# An antibody Fv against a Streptomycetaceae PIN-domain protein

The target is a predicted nucleic acid-binding protein from Streptomycetaceae that contains a PIN domain.

Target sequence: MTNTVVLDTGALTAFLVGSDGQAEQIRTEAASNRLAVPFGADLQVSGLLHTLVQQPGLLPEAEAIRALELLRVMQLDRHDTMPLTARTWSLRKFLSPYDAACAALAELLDAELLTTSPAFAAASLSCPIRDLRHPAGDRSLNVKRS

Starting Fv, with VH and VL each numbered sequentially: VH: QVQLQESGPGLVKPSETLSLTCTVSGFSVSDHAVHWVRQAPGKGLEWLGVIRLYGITDYNTPFTSRLTISVDTSKNQFSLKLSSVTAADTAVYYCARRFNGALDHWGQGTLVTVSS VL: EIVLTQSPDFQSVTPKEKVTITCRASQSVKRLLHWYQQKPDQSPKLLIKHVSTLESGIPSRFSGSGSGTDFTLTINSLEAEDAATYYCQQHYSTRTTFGQGTKLEIK

Predicted structure:
């Protein structure tokens, strides 16, 4: 049986457009696991890609278009957020609504949460958290999320 | 101030049901997974099962027909019932909270002896 | 079921020595492996989570390493209070398992 991992927006975006050790580590996880996200991941990634394209030298628009095409066709289990609403609400003081949905989904699936955000560590989650901001000491792109 | 405390009868007769309660404080039973682990005298740790968020349970294979783990959110308590006990079920029983994938807090344990 | 096999089962050790305990998994558990210490008549205590991260309050003489199937707990300068039984645990599978334990006694 293949284990499942949940990706937050930063980890999924790095999977799609990253060119460094952080992205390679995330892609290695994808090859050995099923990938899961809450519904709404596509909009979250689109929003982050828009931000990256607008900042000089961060992401060429052609790469963002390619990333959206990959996102459309990749093997990614997308989960309804309605069963998660009570838990996401309980996390509201620590996590944005979408980040809370990612955390709640990981707890529901008994899955590891892969993230590029330090916010999850403060949120008292029962699931394992893997913070990929510094894989093998590499400090790759940190992109503000909204 | 996370604390877990097991309680229940110390002596149970063979073929009867072992019932234990884990009373917790410092966290909500709605927010965390709790595991039950036992240890026969002089032996290692044996995982019994878990109750996770949303009431989802999973049991170790040898116990699937005899074990029930439940939660009472109004009392902030977890419960374990193990039916049809034998002398082999004599052990110290622990409840433990899961945090970030590891069992970070354990109760003090309660010894249950199965004897006629 | 993922079986964890520890080595050795028992070791008599001298204070100040370096002690190494191994845990081998029957299949990859990636980095979802944890170590516990249990002193006589006490509950287990979490020492190390996720292979190498020390729990708060654990002395720096304890360290962990490994990934995949082979893991090591190291005590770099053994203290008398470290006499205990040590367990590894995996949470890669939804059905967690423990190693059989390694008992350390002081000579």
């Amino acid at each position: 049986m293949t284990n499942t991992v949940v990706l937050d927006t930063g980890a999924l975006t790095a999977f799609l457009v990253g060119s460094d050790g952080q992205a390679e580590q995330i892609r290695t996880e994808a090859a050995s696991n099923r990938l899961a996200v809450p519904f709404g991941a596509d909009l979250q990634v689109s929003g982050l890609l828009h931000t990256l394209v607008q900042q000089p030298g961060l992401l060429p628009e052609a790469e963002a278009i390619r990333a959206l095409e990959l996102l459309r066709v990749m093997q990614l289990d997308r989960h309804d957020t309605m069963p998660l609403t009570a838990r996401t609400w309980s996390l509201r003081k620590f996590l944005s609504p979408y980040d809370a949905a990612c955390a709640a989904l990981a707890e529901l699936l008994d899955a590891e949460l892969l993230t590029t955000s330090p916010a999850f560590a403060a949120a008292s989650l029962s699931c394992p958290i893997r913070d990929l901001r510094h894989p093998a000491g590499d400090r790759s792109l940190n992109v503000k999320r909204s | 101030q996370v604390q877990l405390q097991e309680s229940g009868p110390g002596l149970v007769k063979p073929s009867e049901t072992l019932s234990l309660t884990c009373t917790v404080s410092g966290f909500s039973v709605s927010d965390h997974a709790v595991h039950w682990v036992r240890q026969a005298p002089g032996k290692g740790l044996e995982w019994l099962g878990v109750i996770r968020l949303y009431g989802i349970t999973d049991y170790n294979t040898p116990f699937t027909s005899r074990l029930t783990i439940s939660v009472d959110t109004s009392k902030n308590q977890f419960s374990l019932k193990l039916s049809s006990v034998t002398a082999a079920d004599t052990a110290v029983y622990y409840c433990a909270r899961r945090f970030n994938g590891a069992l970070d807090h354990w109760g003090q344990g309660t010894l249950v002896t199965v004897s006629s | 079921e993922i079986v964890l096999t520890q080595s050795p089962d028992f070791q008599s050790v001298t204070p100040k020595e370096k002690v190494t305990i191994t845990c081998r998994a029957s299949q990859s558990v990636k980095r979802l492996l944890h170590w516990y210490q249990q002193k006589p008549d006490q509950s287990p205590k979490l020492l190390i989570k996720h292979v190498s991260t020390l729990e708060s309050g654990i002395p720096s003489r304890f360290s962990g390493s490994g990934s995949g199937t082979d893991f090591t707990l190291t005590i770099n300068s053994l203290e008398a209070e470290d006499a205990a039984t040590y367990y590894c645990q995996q949470h890669y599978s939804t059905r967690t398992t423990f190693g059989q334990g390694t008992k350390l006694e002081i000579k």

All structures and binding effects described here are inferred by computation, not measured.

Variant 1. As far as binding the target goes, VL Leu32→Phe is predicted to be highly detrimental. In the starting design, this CDR-L1 leucine rests against target Glu112 and Pro128. With phenylalanine, the Fv cannot be placed reliably on the target. The rigid ring may be too bulky for the space that leucine fills.

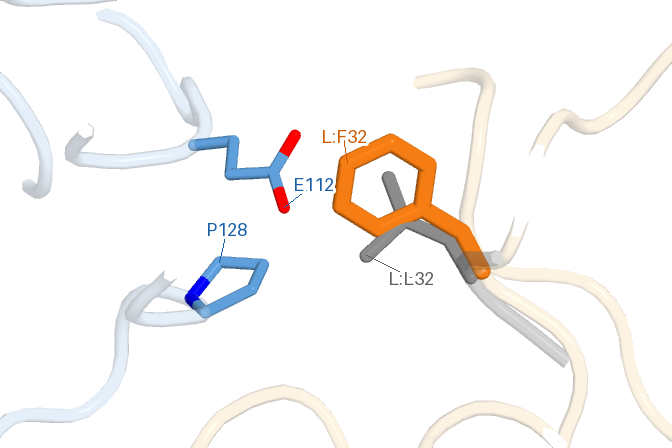
VL Leu32→Phe is overlaid on the earlier pose, with the old side chain gray, the new one orange, and target Glu112 and Pro128 blue. Only one of the repeated predictions is pictured each time, with dashes for its possible hydrogen bonds; the text follows the consensus of the predictions, so the two can differ.

Variant 2. The complex formed by the target and the binder bearing VL His91→Arg is predicted to be far looser than with the starting design. The CDR-L3 histidine hydrogen-bonds to target Asp110 and touches Pro128. Arginine could in principle pair with the aspartate, yet no dependable binding mode emerges, suggesting that fit matters more here than complementary charge.

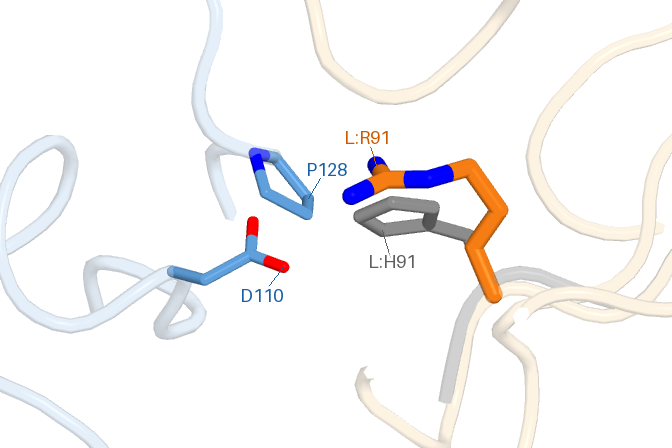
VL His91→Arg is overlaid on the earlier pose beside target Asp110 and Pro128.

Variant 3. Owing to VL Tyr92→Asn, the complex is expected to weaken. The CDR-L3 tyrosine lies against target Asn3 and hydrogen-bonds to it through its own backbone. Asparagine retains that backbone, but the variant's placement is uncertain, perhaps because the ring's contact surface is gone. The starting design remains the best so far.

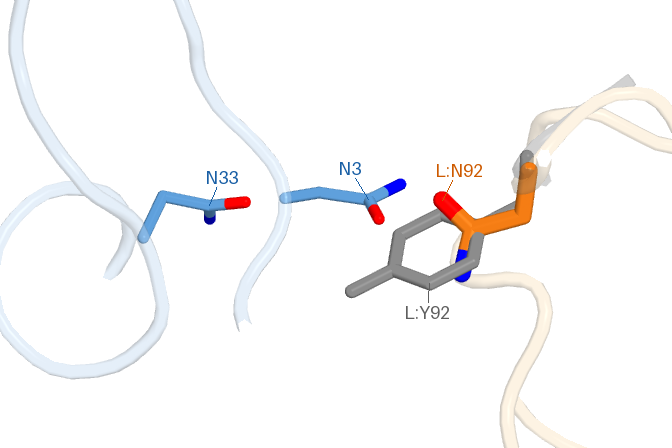
VL Tyr92→Asn is superimposed on the earlier pose near target Asn3 and Asn33.

Variant 4. After VH Asn100→Gln, the predicted affinity for the target is higher. This CDR-H3 position keeps its main-chain hydrogen bond with target Leu125. Where asparagine bonded to the backbone of target Ile129, glutamine instead lies against that residue. Its extra methylene plausibly supplies packing worth more than the lost bond. The replacement is carried forward.

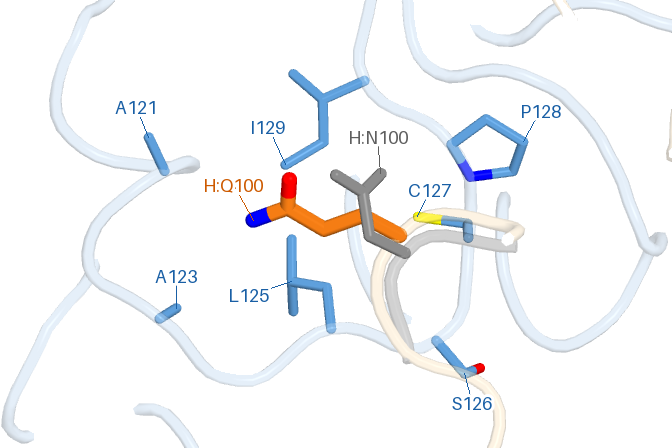
VH Asn100→Gln is shown with the target segment that includes Leu125, Ser126 and Ile129.

Variant 5. Following VL Leu32→Phe, now in the presence of VH Gln100, the target is expected to be bound far worse than by the best design so far. Leucine's contacts with target Glu112 and Pro128 again give way to an unresolved arrangement. The change in CDR-H3 apparently does nothing to accommodate the ring.

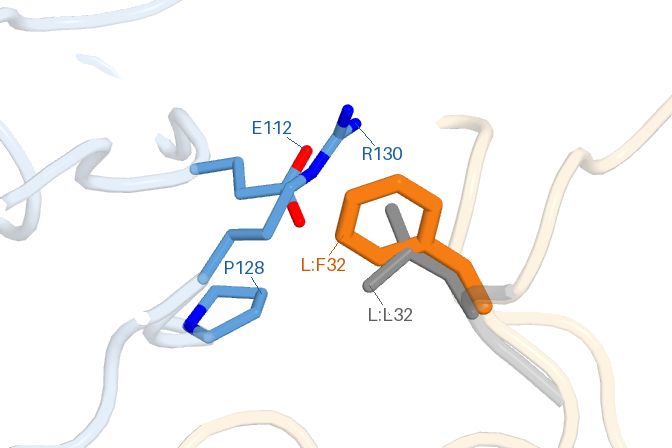
VL Leu32→Phe is overlaid on the earlier pose with target Glu112, Pro128 and Arg130.

Variant 6. For binding the target, VH Arg98→Gln is computed to be beneficial. In CDR-H3, a salt bridge to target Asp110 becomes a hydrogen bond. Glutamine preserves arginine's contacts with target Ser126 and adds a bond through its own backbone, while VH His32 and the backbone of VH Ala33 also gain bonds to that serine. Elsewhere, VH Arg52 loses its bond to the backbone of target Leu108, and VL His91 loses contact with target Pro128. The shorter side chain may let the loops close around Ser126, outweighing these losses. The replacement is kept.

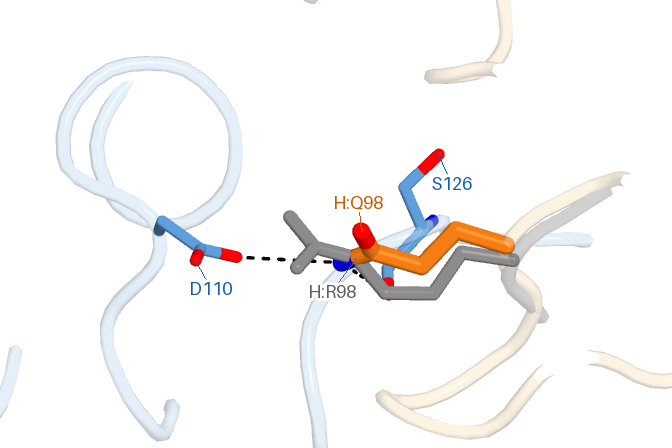
VH Arg98→Gln is shown with target Asp110 and Ser126.

Variant 7. With the binder bearing VH Phe99→Asn, the modelled complex is far looser than with the best design so far. The CDR-H3 phenylalanine sits against target Ser124, whereas the variant has no trustworthy placement. A small polar amide probably cannot stand in for the broad ring, even opposite a polar target residue.

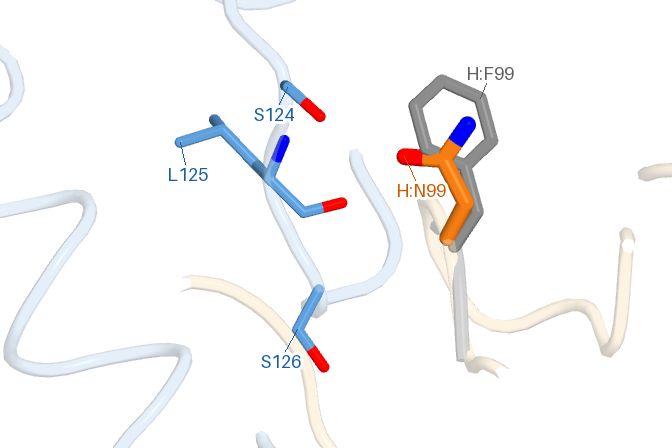
VH Phe99→Asn is shown beside target Ser124, Leu125 and Ser126.

Variant 8. Owing to VH Phe99→Trp, the complex is predicted to weaken greatly. Tryptophan preserves the aromatic character of the residue facing target Ser124, but the binding geometry again becomes uncertain. Aromaticity alone seems insufficient, and the larger indole may crowd the target loop.

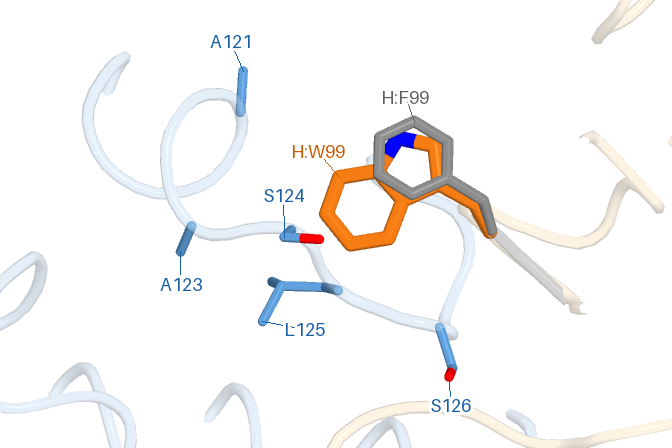
VH Phe99→Trp is superimposed on the earlier pose near target Ala123, Ser124 and Leu125.

Variant 9. After VL Lys30→Asp, the computed affinity is much lower. The CDR-L1 lysine forms a salt bridge with target Glu29 and a hydrogen bond to target Ser32, both helical residues. No reliable complex is obtained with aspartate, which is shorter and would present a negative charge toward the glutamate.

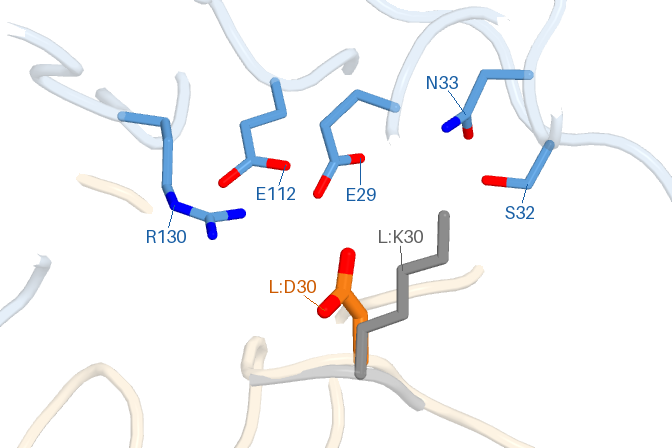
VL Lys30→Asp is overlaid on the earlier pose near target Glu29, Ser32 and Glu112.

Variant 10. Following VL Tyr92→Glu, the target is predicted to be bound far worse than by the best design so far. Tyrosine's contact with target Asn3 has no clear counterpart, since the variant's position is poorly defined. Like asparagine, glutamate removes the ring, and its charge may add a further cost near the target's acidic residues.

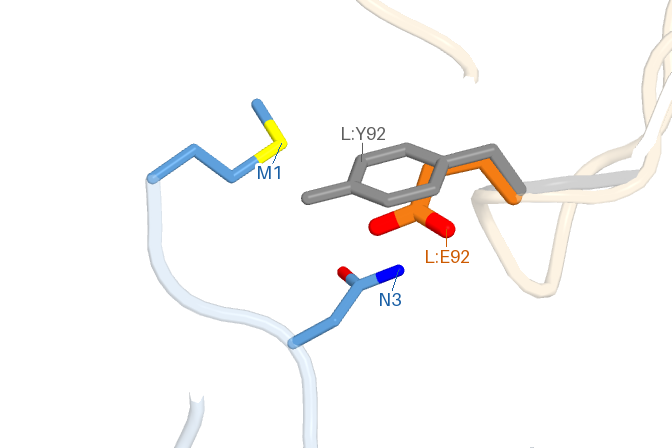
VL Tyr92→Glu is overlaid on the earlier pose beside target Met1 and Asn3.

Variant 11. As far as predicted binding goes, VH Phe99→Leu is detrimental. Leucine still touches target Ser124, but VH His32 loses its hydrogen bonds to target Ser124 and Ser126. The setback is smaller than with asparagine or tryptophan. Together, these replacements suggest a need for a hydrophobic group of phenylalanine's size and shape, which may also help position the histidine.

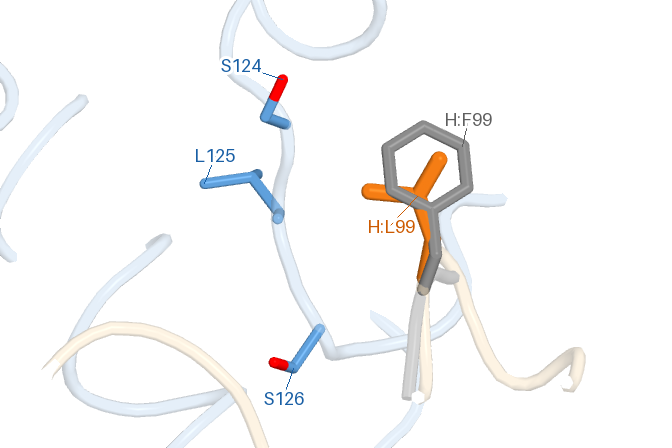
VH Phe99→Leu is shown with target Ser124, Leu125 and Ser126.

Variant 12. The complex formed with the binder bearing VH His32→Tyr is expected to be far looser than with the best design so far. This CDR-H1 histidine nestles against target Ser124 and hydrogen-bonds to both it and Ser126. Tyrosine yields no convincing binding mode. Its longer side chain probably cannot reproduce the bonding geometry of the compact imidazole.

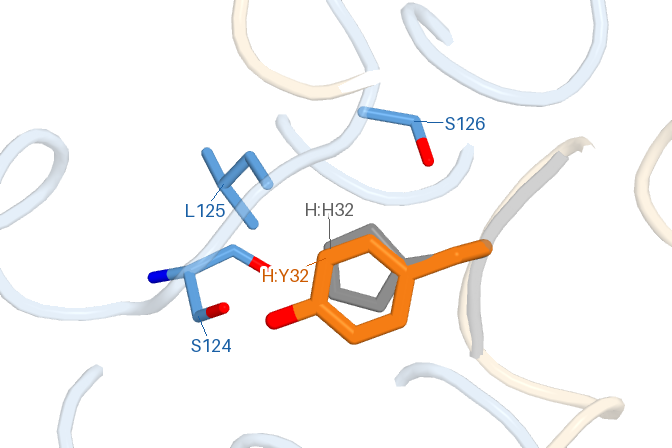
VH His32→Tyr is superimposed on the earlier pose with target Ser124, Leu125 and Ser126.

Variant 13. Owing to VH Tyr54→Leu, the modelled complex strengthens greatly. The CDR-H2 tyrosine touches target Leu108 and hydrogen-bonds to the backbone of target Pro83. Leucine gives up that bond but contacts both Leu84 and Leu108 of the target. Neighbouring VH Leu53 gains contact with the same leucines, and VH Arg52 recovers its bond to the Leu108 backbone. The smaller aliphatic side chain appears to let the loop settle into a hydrophobic cluster. The replacement is carried forward.

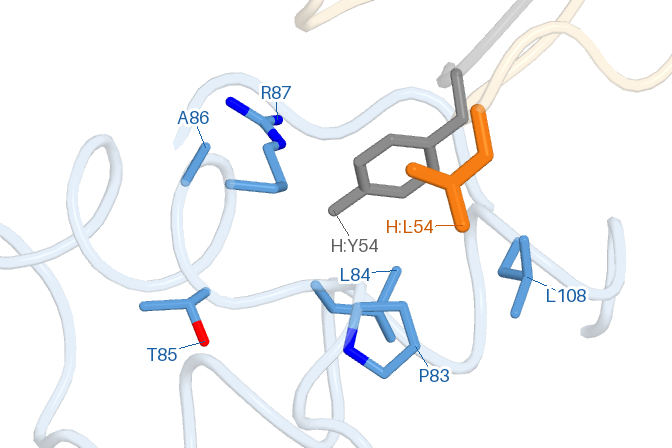
VH Tyr54→Leu is shown among target Pro83, Leu84, Arg87 and Leu108.

Variant 14. After VL Lys30→Tyr, the predicted affinity is much lower than that of the best design so far. Lysine still pairs with target Glu29 in that design, while the variant cannot be positioned with confidence. Since neutral tyrosine and acidic aspartate both fare badly, loss of the salt bridge is a plausible common cause.

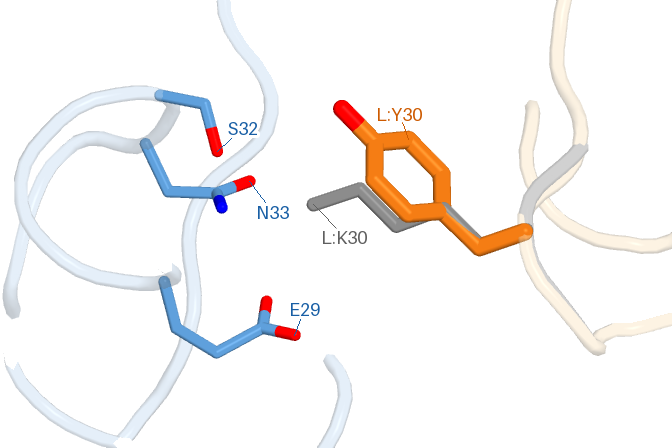
VL Lys30→Tyr is overlaid on the earlier pose near target Glu29, Ser32 and Asn33.

The best design overall is variant 13, which carries VH Asn100→Gln + Arg98→Gln + Tyr54→Leu with VL unchanged. It is predicted to bind far better than the starting design, and its interface is modelled with confidence.

Final Fv: VH: QVQLQESGPGLVKPSETLSLTCTVSGFSVSDHAVHWVRQAPGKGLEWLGVIRLLGITDYNTPFTSRLTISVDTSKNQFSLKLSSVTAADTAVYYCARQFQGALDHWGQGTLVTVSS VL: EIVLTQSPDFQSVTPKEKVTITCRASQSVKRLLHWYQQKPDQSPKLLIKHVSTLESGIPSRFSGSGSGTDFTLTINSLEAEDAATYYCQQHYSTRTTFGQGTKLEIK

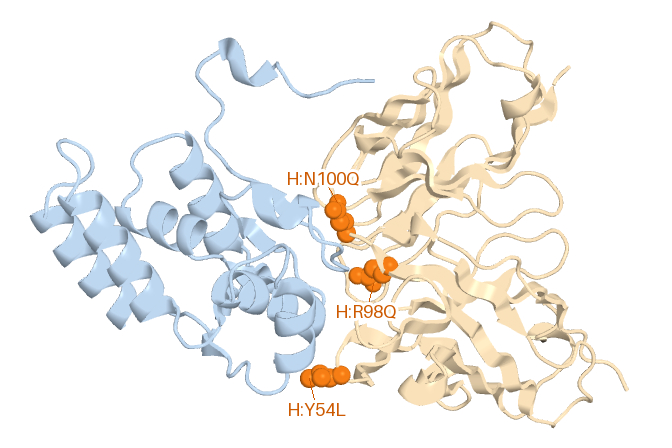
The final complex is shown with the target pale blue, the binder pale orange, and the side chains of VH Leu54, Gln98 and Gln100 as orange spheres.

The predictions favor a binder that closely follows the target from Ser124 to Ile129. This calls for a compact hydrogen-bonding ring at VH His32, a phenyl ring at VH Phe99, and neutral amides at VH Gln98 and Gln100, supported by backbone bonds from VH Ala33, Gln100 and Gly101. Target Asp110 is served by hydrogen bonds from VH Gln98 and VL His91, and arginine is less favorable at either position. Target Leu84 and Leu108 suit aliphatic partners, supplied by VH Leu53 and Leu54, with VH Ile56 also meeting Leu108.

They also favor keeping the positive charge of VL Lys30 opposite target Glu29, the ring of VL Tyr92 against target Asn3, and the modest bulk of VL Leu32 beside target Pro128. VH Asp31 pairs with target Arg87, although no variant tests its contribution. The changes to avoid are larger aromatic side chains at VL 32, VH 32 and VH 99, removal of the ring at VH 99 or VL 92, and loss of the positive charge at VL 30.